Mutations in a minibinder against a nucleoid-associated protein

The target was a nucleoid-associated protein from Rhodopirellula sp., or possibly one domain of it.

Target sequence: MFKGLGNLGNIASMVGALQQLPDKMQELNERMKSERVNASSGCGTVHVSMNGVGHVEEVKIAGDLTGENLEHAIRDATNAAGAAAKQLYAEAMGQMARDMDLNLPGIDNILTNLTGGS

Starting binder sequence: SVKELARKLIRILEKMLKKLKGKGNRKPAFIEFAKELKRKLERMLKDSDDEEDEKTVEELIRMAEQIFEIMVFLFQ

Predicted structure:
Amino acid sequence: MFKGLGNLGNIASMVGALQQLPDKMQELNERMKSERVNASSGCGTVHVSMNGVGHVEEVKIAGDLTGENLEHAIRDATNAAGAAAKQLYAEAMGQMARDMDLNLPGIDNILTNLTGGS
Amino acid sequence: SVKELARKLIRILEKMLKKLKGKGNRKPAFIEFAKELKRKLERMLKDSDDEEDEKTVEELIRMAEQIFEIMVFLFQ
Repeated sequence: MFKGLGNLGNIASMVGALQQLPDKMQELNERMKSERVNASSGCGTVHVSMNGVGHVEEVKIAGDLTGENLEHAIRDATNAAGAAAKQLYAEAMGQMARDMDLNLPGIDNILTNLTGGS
Repeated sequence: SVKELARKLIRILEKMLKKLKGKGNRKPAFIEFAKELKRKLERMLKDSDDEEDEKTVEELIRMAEQIFEIMVFLFQ
């Protein structure tokens, strides 16, 4: 009885959310530019600060590494920061979807893809 | 009504496609997918029954989900 009406109500709510989504995405992306993540190399020598859209904000080197060892540490810290930034963005996207009362079965797959999957 | 919701989804797709033309698109496969969704919705309107059967509503829900996914990837 009410199930048919509930299904149509769900699609109407989703259409309403989709109409707002471009503005909400713009707000999200602007906020992500101001958010920061920090990561360090496994050795602790290199520290990278990155924003939520993947822009490197700061690199600090706090040790005596040189040559290939330093290059590997920079790569290691940068990749860790990138993973953290993807996580931050995915969490913010999930919160935005919840705030919009958007009930999508595929949202978890989208969030997983944003964080790089496995 | 189902037809009214389908028309709203078409308008959303049209606005999305218009915005992406002005920005230099680097993801043409998503553009083509959005156009295919629009064509599917237009065919749904042509099948011209106003009945809210479960199959038609489920298909409309799936298309709304696909539009959401496209918007996320295109406006990211």

Nothing here was measured; every structure and every effect on binding was predicted by a model.

1. Swapping in A64M/E65F/I67W gave a far weaker predicted binder than the starting design, our first reference. On the binder's third helix, Ala64, Glu65 and Ile67 had rested against the target's Met14, Leu104 and Leu18, respectively. The variant could no longer be placed reliably on the target. Three larger side chains may have crowded the interface, though none could be blamed individually.

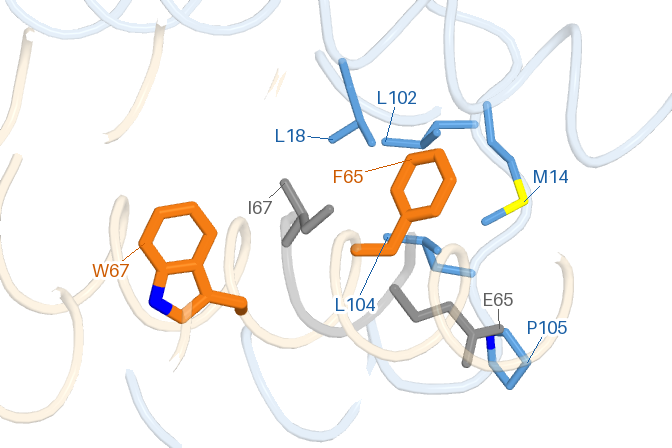
E65F/I67W laid onto the reference pose near target Met14, Leu18 and Leu104, with old side chains gray, new ones orange and target residues blue. Each close-up shows one of several predicted models, with close polar atoms joined by dashes; a bond that most other predictions lack is treated as absent in the text.

2. Judged against the reference, Q76L diminished predicted binding. The binder's last residue, Gln76, had leaned on target Tyr89, and with leucine there the binding geometry became uncertain. Perhaps a polar amide suited this chain end better than a hydrocarbon did.

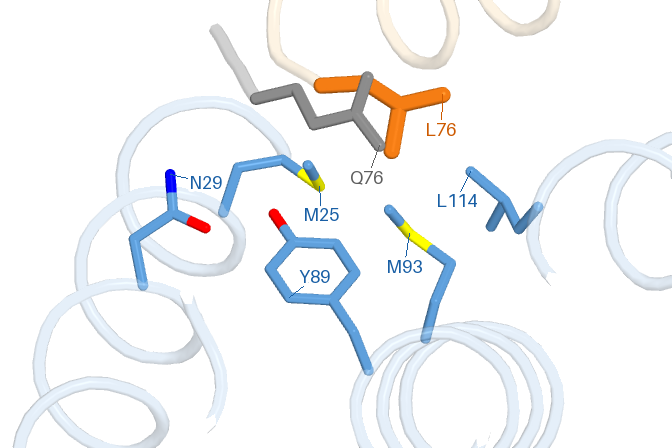
Q76L with target Asn29, Tyr89 and Met93.

3. After M71R, the computed affinity was far lower. Binder Met71 had nestled against target Leu21 and Pro22, whereas the variant yielded no trustworthy complex. Those nonpolar partners probably offered nothing to compensate for burying arginine's charge.

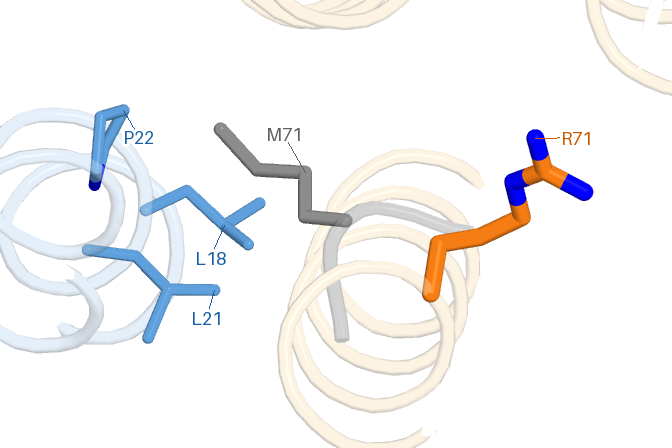
M71R overlaid on the reference pose, with target Leu18, Leu21 and Pro22.

4. Applied to the reference, V72Q strongly disfavored binding in the model. Binder Val72 had touched target Met93, and the glutamine variant had no clear placement. A longer, polar side chain was presumably a poor match for methionine's greasy surface.

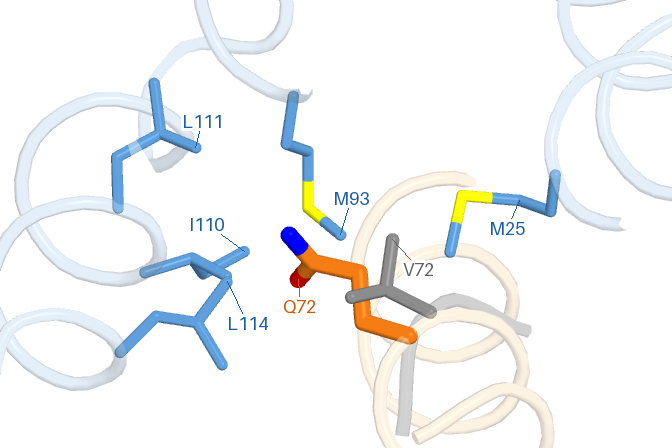
V72Q with target Met93, Ile110 and Leu114.

5. The A29P/I67T/E69A variant's predicted affinity appeared far lower than the reference's. Binder Ile67 had met target Leu18 and binder Glu69 had met target Ile110, while Ala29, in the binder's second helix, had no steady partner. The new contacts were too uncertain to read. Proline could have disturbed its helix, or the two smaller side chains could have given up useful packing.

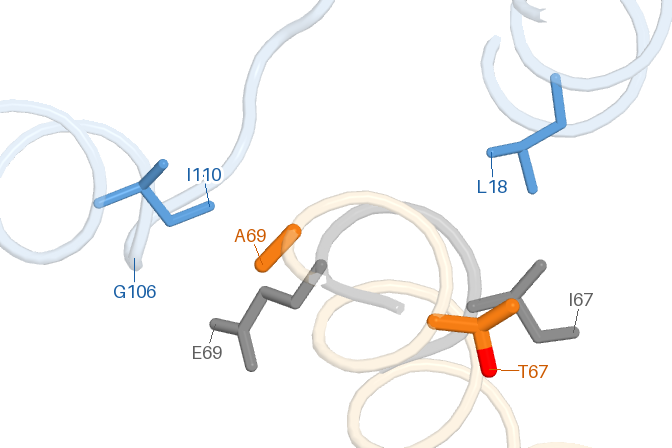
I67T/E69A superimposed on the reference pose, with target Leu18, Gly106 and Ile110.

6. With E52M/F68Y/Q76L swapped in, the binder ended up far weaker in the prediction, without a dependable position on the target. Its Glu52 and Gln76 had contacted target Leu8 and Tyr89, and its Phe68 had sat among target Leu18, Leu21, Leu102, Ile107 and Ile110. Tyrosine's hydroxyl may have been unwelcome in that oily pocket, but Q76L had already hurt on its own, so the cause remained open.

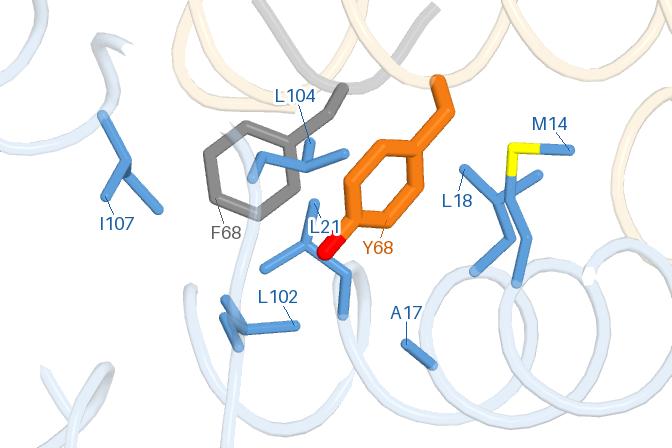
F68Y with target Leu18, Leu21, Leu102 and Ile107.

7. Compared with the reference, E58Q conferred diminished binding in the model. Glu58, on the binder's third helix, had made no lasting target contact, yet removing its charge left the complex poorly defined. The contacts did not explain this result.

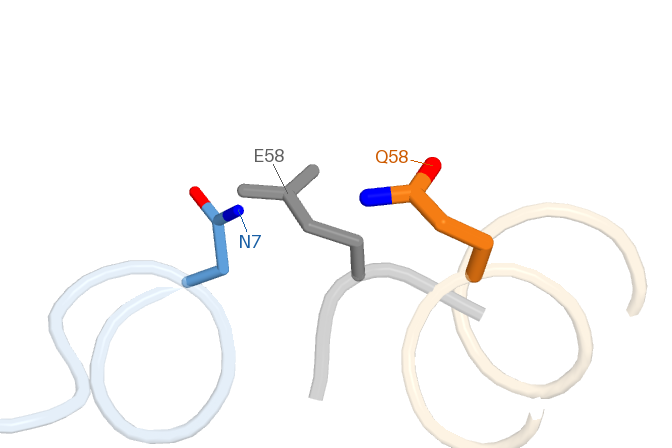
E58Q with target Asn7.

8. After A64M/I67F/F68L, the expected affinity was much lower, and no convincing arrangement emerged. Binder Ala64 and Ile67, which had faced target Met14 and Leu18, both grew, while binder Phe68 lost the ring that had reached into the target's leucines and isoleucines. All three replacements were hydrophobic, which suggested that shape mattered here as well as greasiness.

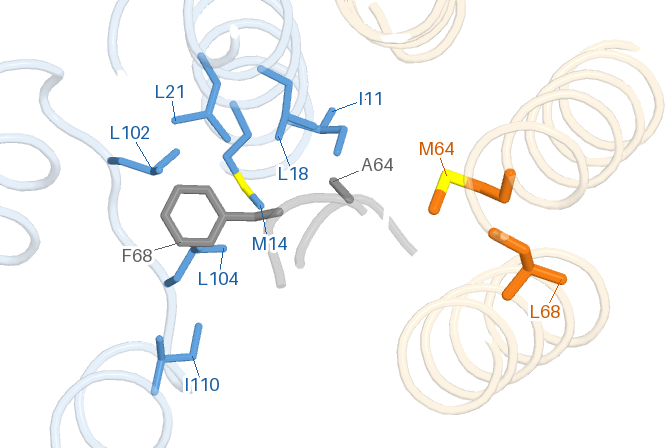
A64M/F68L laid onto the reference pose, with target Met14, Leu18, Leu21 and Leu102.

9. Applied to the reference, M16L favored predicted binding, and this variant became the new reference. Position 16 lay in the binder's first helix, and neither methionine nor leucine kept up any contact with the target. The interface therefore offered no explanation, although the less flexible leucine might have steadied the binder's own fold.

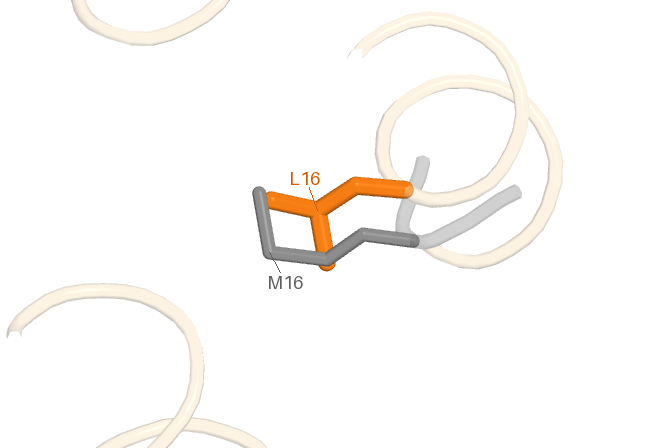
M16L, with no target residue near enough to draw.

10. Seemingly, the K8R variant's computed affinity was about the same as the reference's. Binder Lys8 had lain against target Val15, and arginine kept that contact while adding a hydrogen bond to target Gln19. Such a bond may gain little when water can satisfy the same groups. The reference kept Lys8.

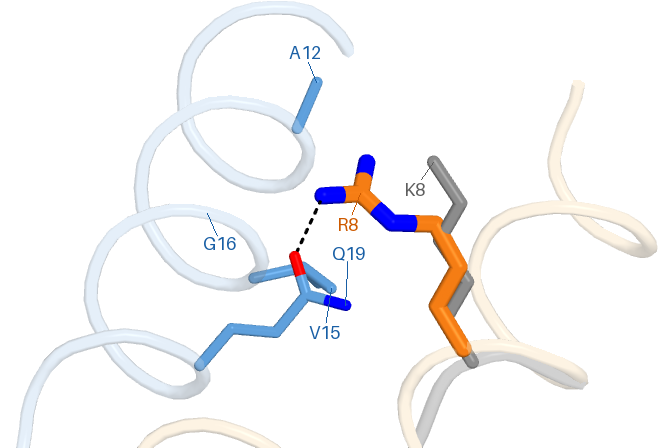
K8R with target Val15 and Gln19.

11. Swapping in I61L made a far stronger predicted binder, which became the reference. Binder Ile61 had touched target Ile11 and Met14, whereas Leu61 touched target Asn7 and Ile11. Binder Glu65 also lost its contact with target Leu104. These shifts did not obviously account for so large a gain. Leucine branches farther from the backbone and generally suits helices better, so it may have improved either the fit or the helix itself.

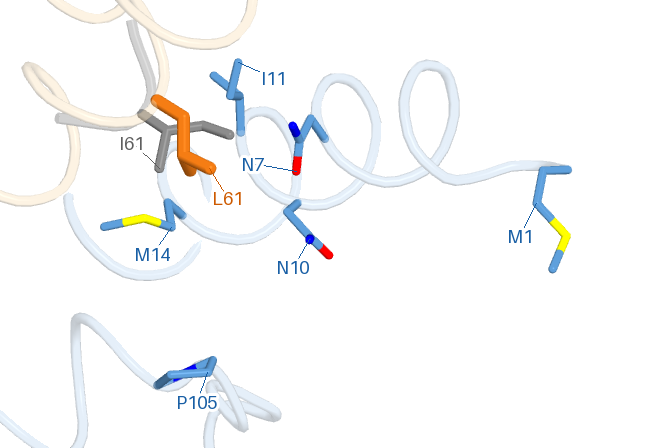
I61L with target Asn7, Ile11 and Met14.

12. Judged against the reference, I12E/L61Q/I67M reduced modelled binding. Binder Ile12 had covered target Leu18 and Gln19, but Glu12 kept only Gln19, adding a hydrogen bond to it. Binder Gln61 stayed on target Ile11, reached target Leu104 and now hydrogen-bonded to target Asn7, while binder Met67 preserved the contact with target Leu18. Elsewhere, binder Glu65 gained a hydrogen bond to the backbone of target Gly106, and binder Val57 and Phe68 lost target Asn7 and Leu111, respectively. The new polar bonds apparently did not repay the loss of hydrophobic surface, and the variant was dropped.

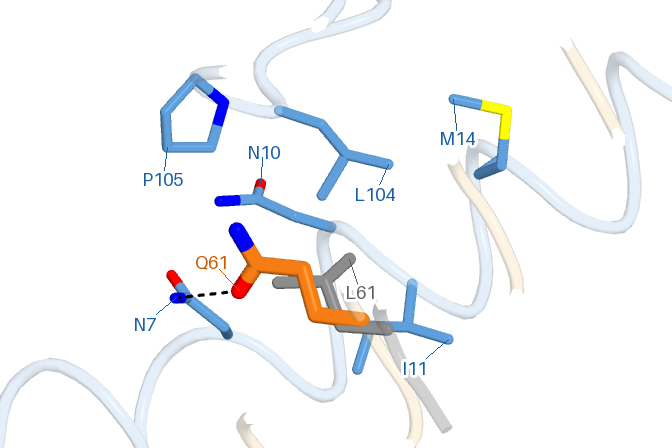
L61Q with target Asn7, Ile11 and Leu104.

13. After V57Q, the predicted affinity was essentially unchanged. Binder Val57 had contacted target Asn7 and Leu8, and glutamine retained only Leu8, while binder Leu61 traded target Asn7 for Asn10. This position seemed more tolerant of polarity than position 72, where the same substitution had been costly. The reference kept valine.

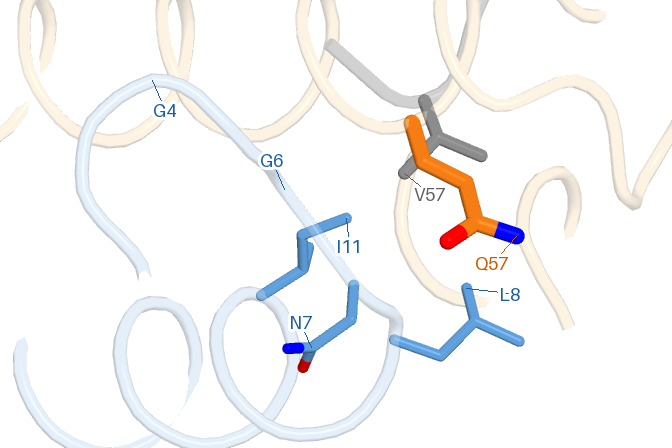
V57Q with target Asn7, Leu8 and Ile11.

14. Applied to the reference, A64M was roughly binding-neutral in the model and was not adopted. Where binder Ala64 had reached only target Met14, methionine also reached target Ile11, Leu18 and Leu104. Binder Val2, Val57 and Glu65 picked up target Leu8, Ile11 and Leu104, respectively. However, binder Val57 and Leu61 both lost target Asn7, and binder Leu60 lost target Ile11. The gains and losses may simply have cancelled.

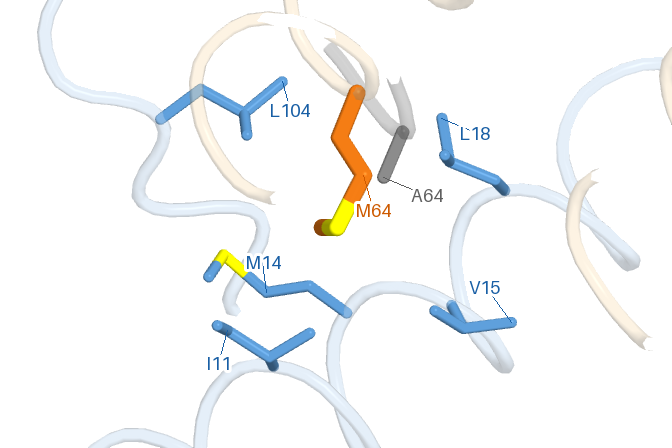
A64M with target Ile11, Met14, Leu18 and Leu104.

15. The E65T/E69V/M71Q variant's computed affinity appeared far below the reference's. Binder Glu65 had touched target Met14, binder Glu69 had touched target Ile110, and binder Met71 had spanned target Leu18, Leu21 and Pro22. No reliable complex remained. A polar residue at position 71 was a plausible culprit, given M71R, but the three mutations were not separated.

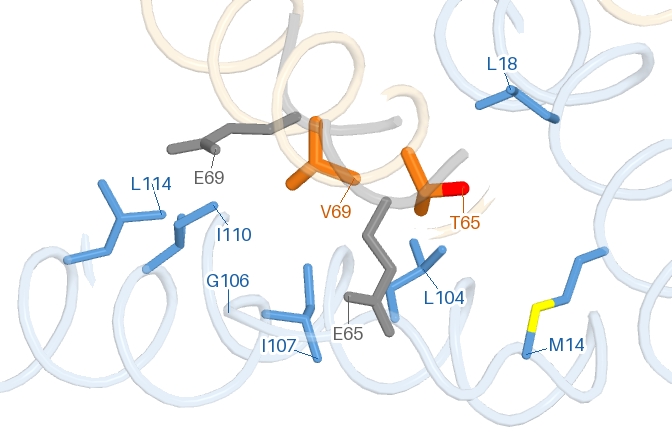
E65T/E69V with target Met14, Leu104 and Ile110.

16. With V2I/A64M/E65T swapped in, the binder ended up stronger in the prediction and became the reference. Binder Val2 had only grazed target Leu8, and the larger isoleucine settled against it. Binder Met64 extended beyond alanine's partner, target Met14, to target Ile11, Val15, Leu18 and Leu104. Binder Thr65 exchanged glutamate's contact with target Met14 for a hydrogen bond to the backbone of target Pro105. Binder Leu5 and Leu61 gained target Val15 and Pro105, respectively, and the same contacts were lost as with A64M alone. Since that mutation had been neutral by itself, the gain probably needed one or both of its companions.

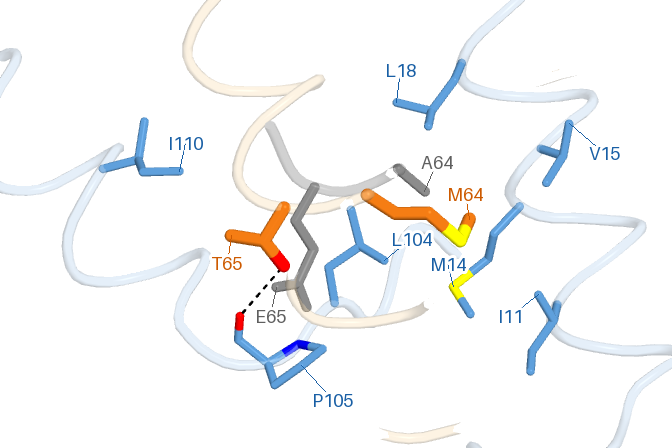
A64M/E65T with target Met14, Leu18, Leu104 and Pro105.

17. Judged against the reference, E52L conferred no appreciable change in predicted binding. In a binder loop, glutamate and leucine alike lay against target Leu8, while binder Leu61 lost its contact with target Ile11. Any benefit from a greasier partner for Leu8 may have been offset by that loss, and the reference kept Glu52.

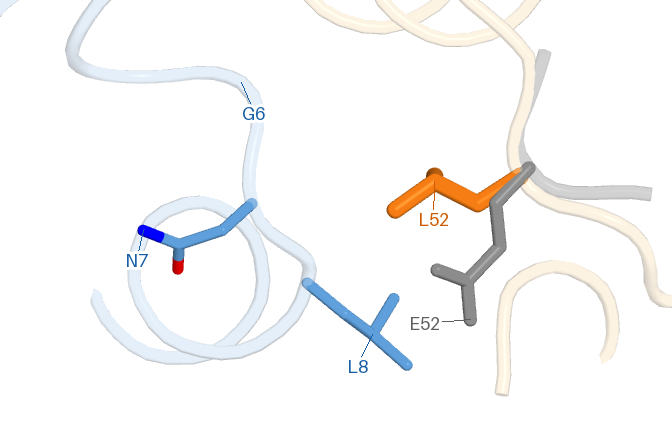
E52L with target Gly6, Asn7 and Leu8.

The best design overall was variant 16, which carried V2I/M16L/I61L/A64M/E65T. It was predicted to bind far better than the starting design, through a confidently modelled interface.

Final binder sequence: SIKELARKLIRILEKLLKKLKGKGNRKPAFIEFAKELKRKLERMLKDSDDEEDEKTVEELLRMMTQIFEIMVFLFQ

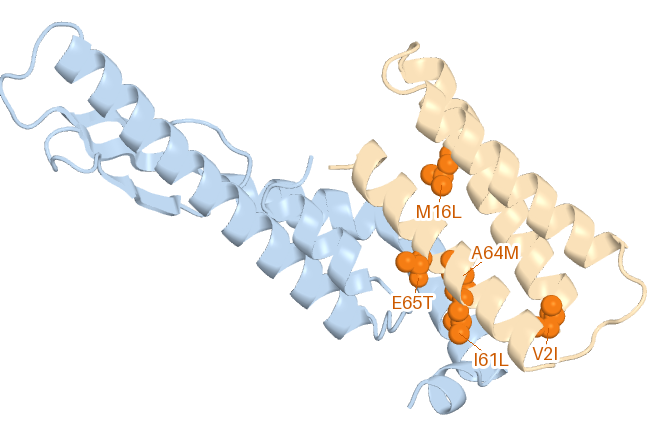
The whole final complex, with the target pale blue, the binder pale orange and side chains that differ from the start as orange spheres.

For this target, the predictions favored a largely hydrophobic face built from the binder's first and third helices. On the third, binder Phe68 occupied the target's leucine and isoleucine pocket, Met71 covered target Leu18, Leu21 and Pro22, and Val72 met target Met93 and Leu114. Binder Phe75, which was never varied, lay on target Pro22 and Met25. On the first helix, binder Ile2, Leu5, Leu9 and Ile12 lined the target from Leu8 to Gln19. Within the binder, the model strongly preferred leucine to isoleucine at 61 and preferred leucine to methionine at 16. It also favored the combination of Ile2, a long nonpolar Met64 and a Thr65 able to hydrogen-bond to the target's backbone.

The predictions argued against charged or polar side chains at binder positions 71 and 72, leucine at 76 and glutamine at 58. Every variant that altered binder Ile12, Ile67, Phe68 or Glu69 also fared worse, although none of these was changed alone. Binder positions 8, 52 and 57 tolerated the single mutations tried. Extra contacts or hydrogen bonds did not in themselves guarantee higher predicted affinity, which seemed to depend more on well-fitting nonpolar side chains.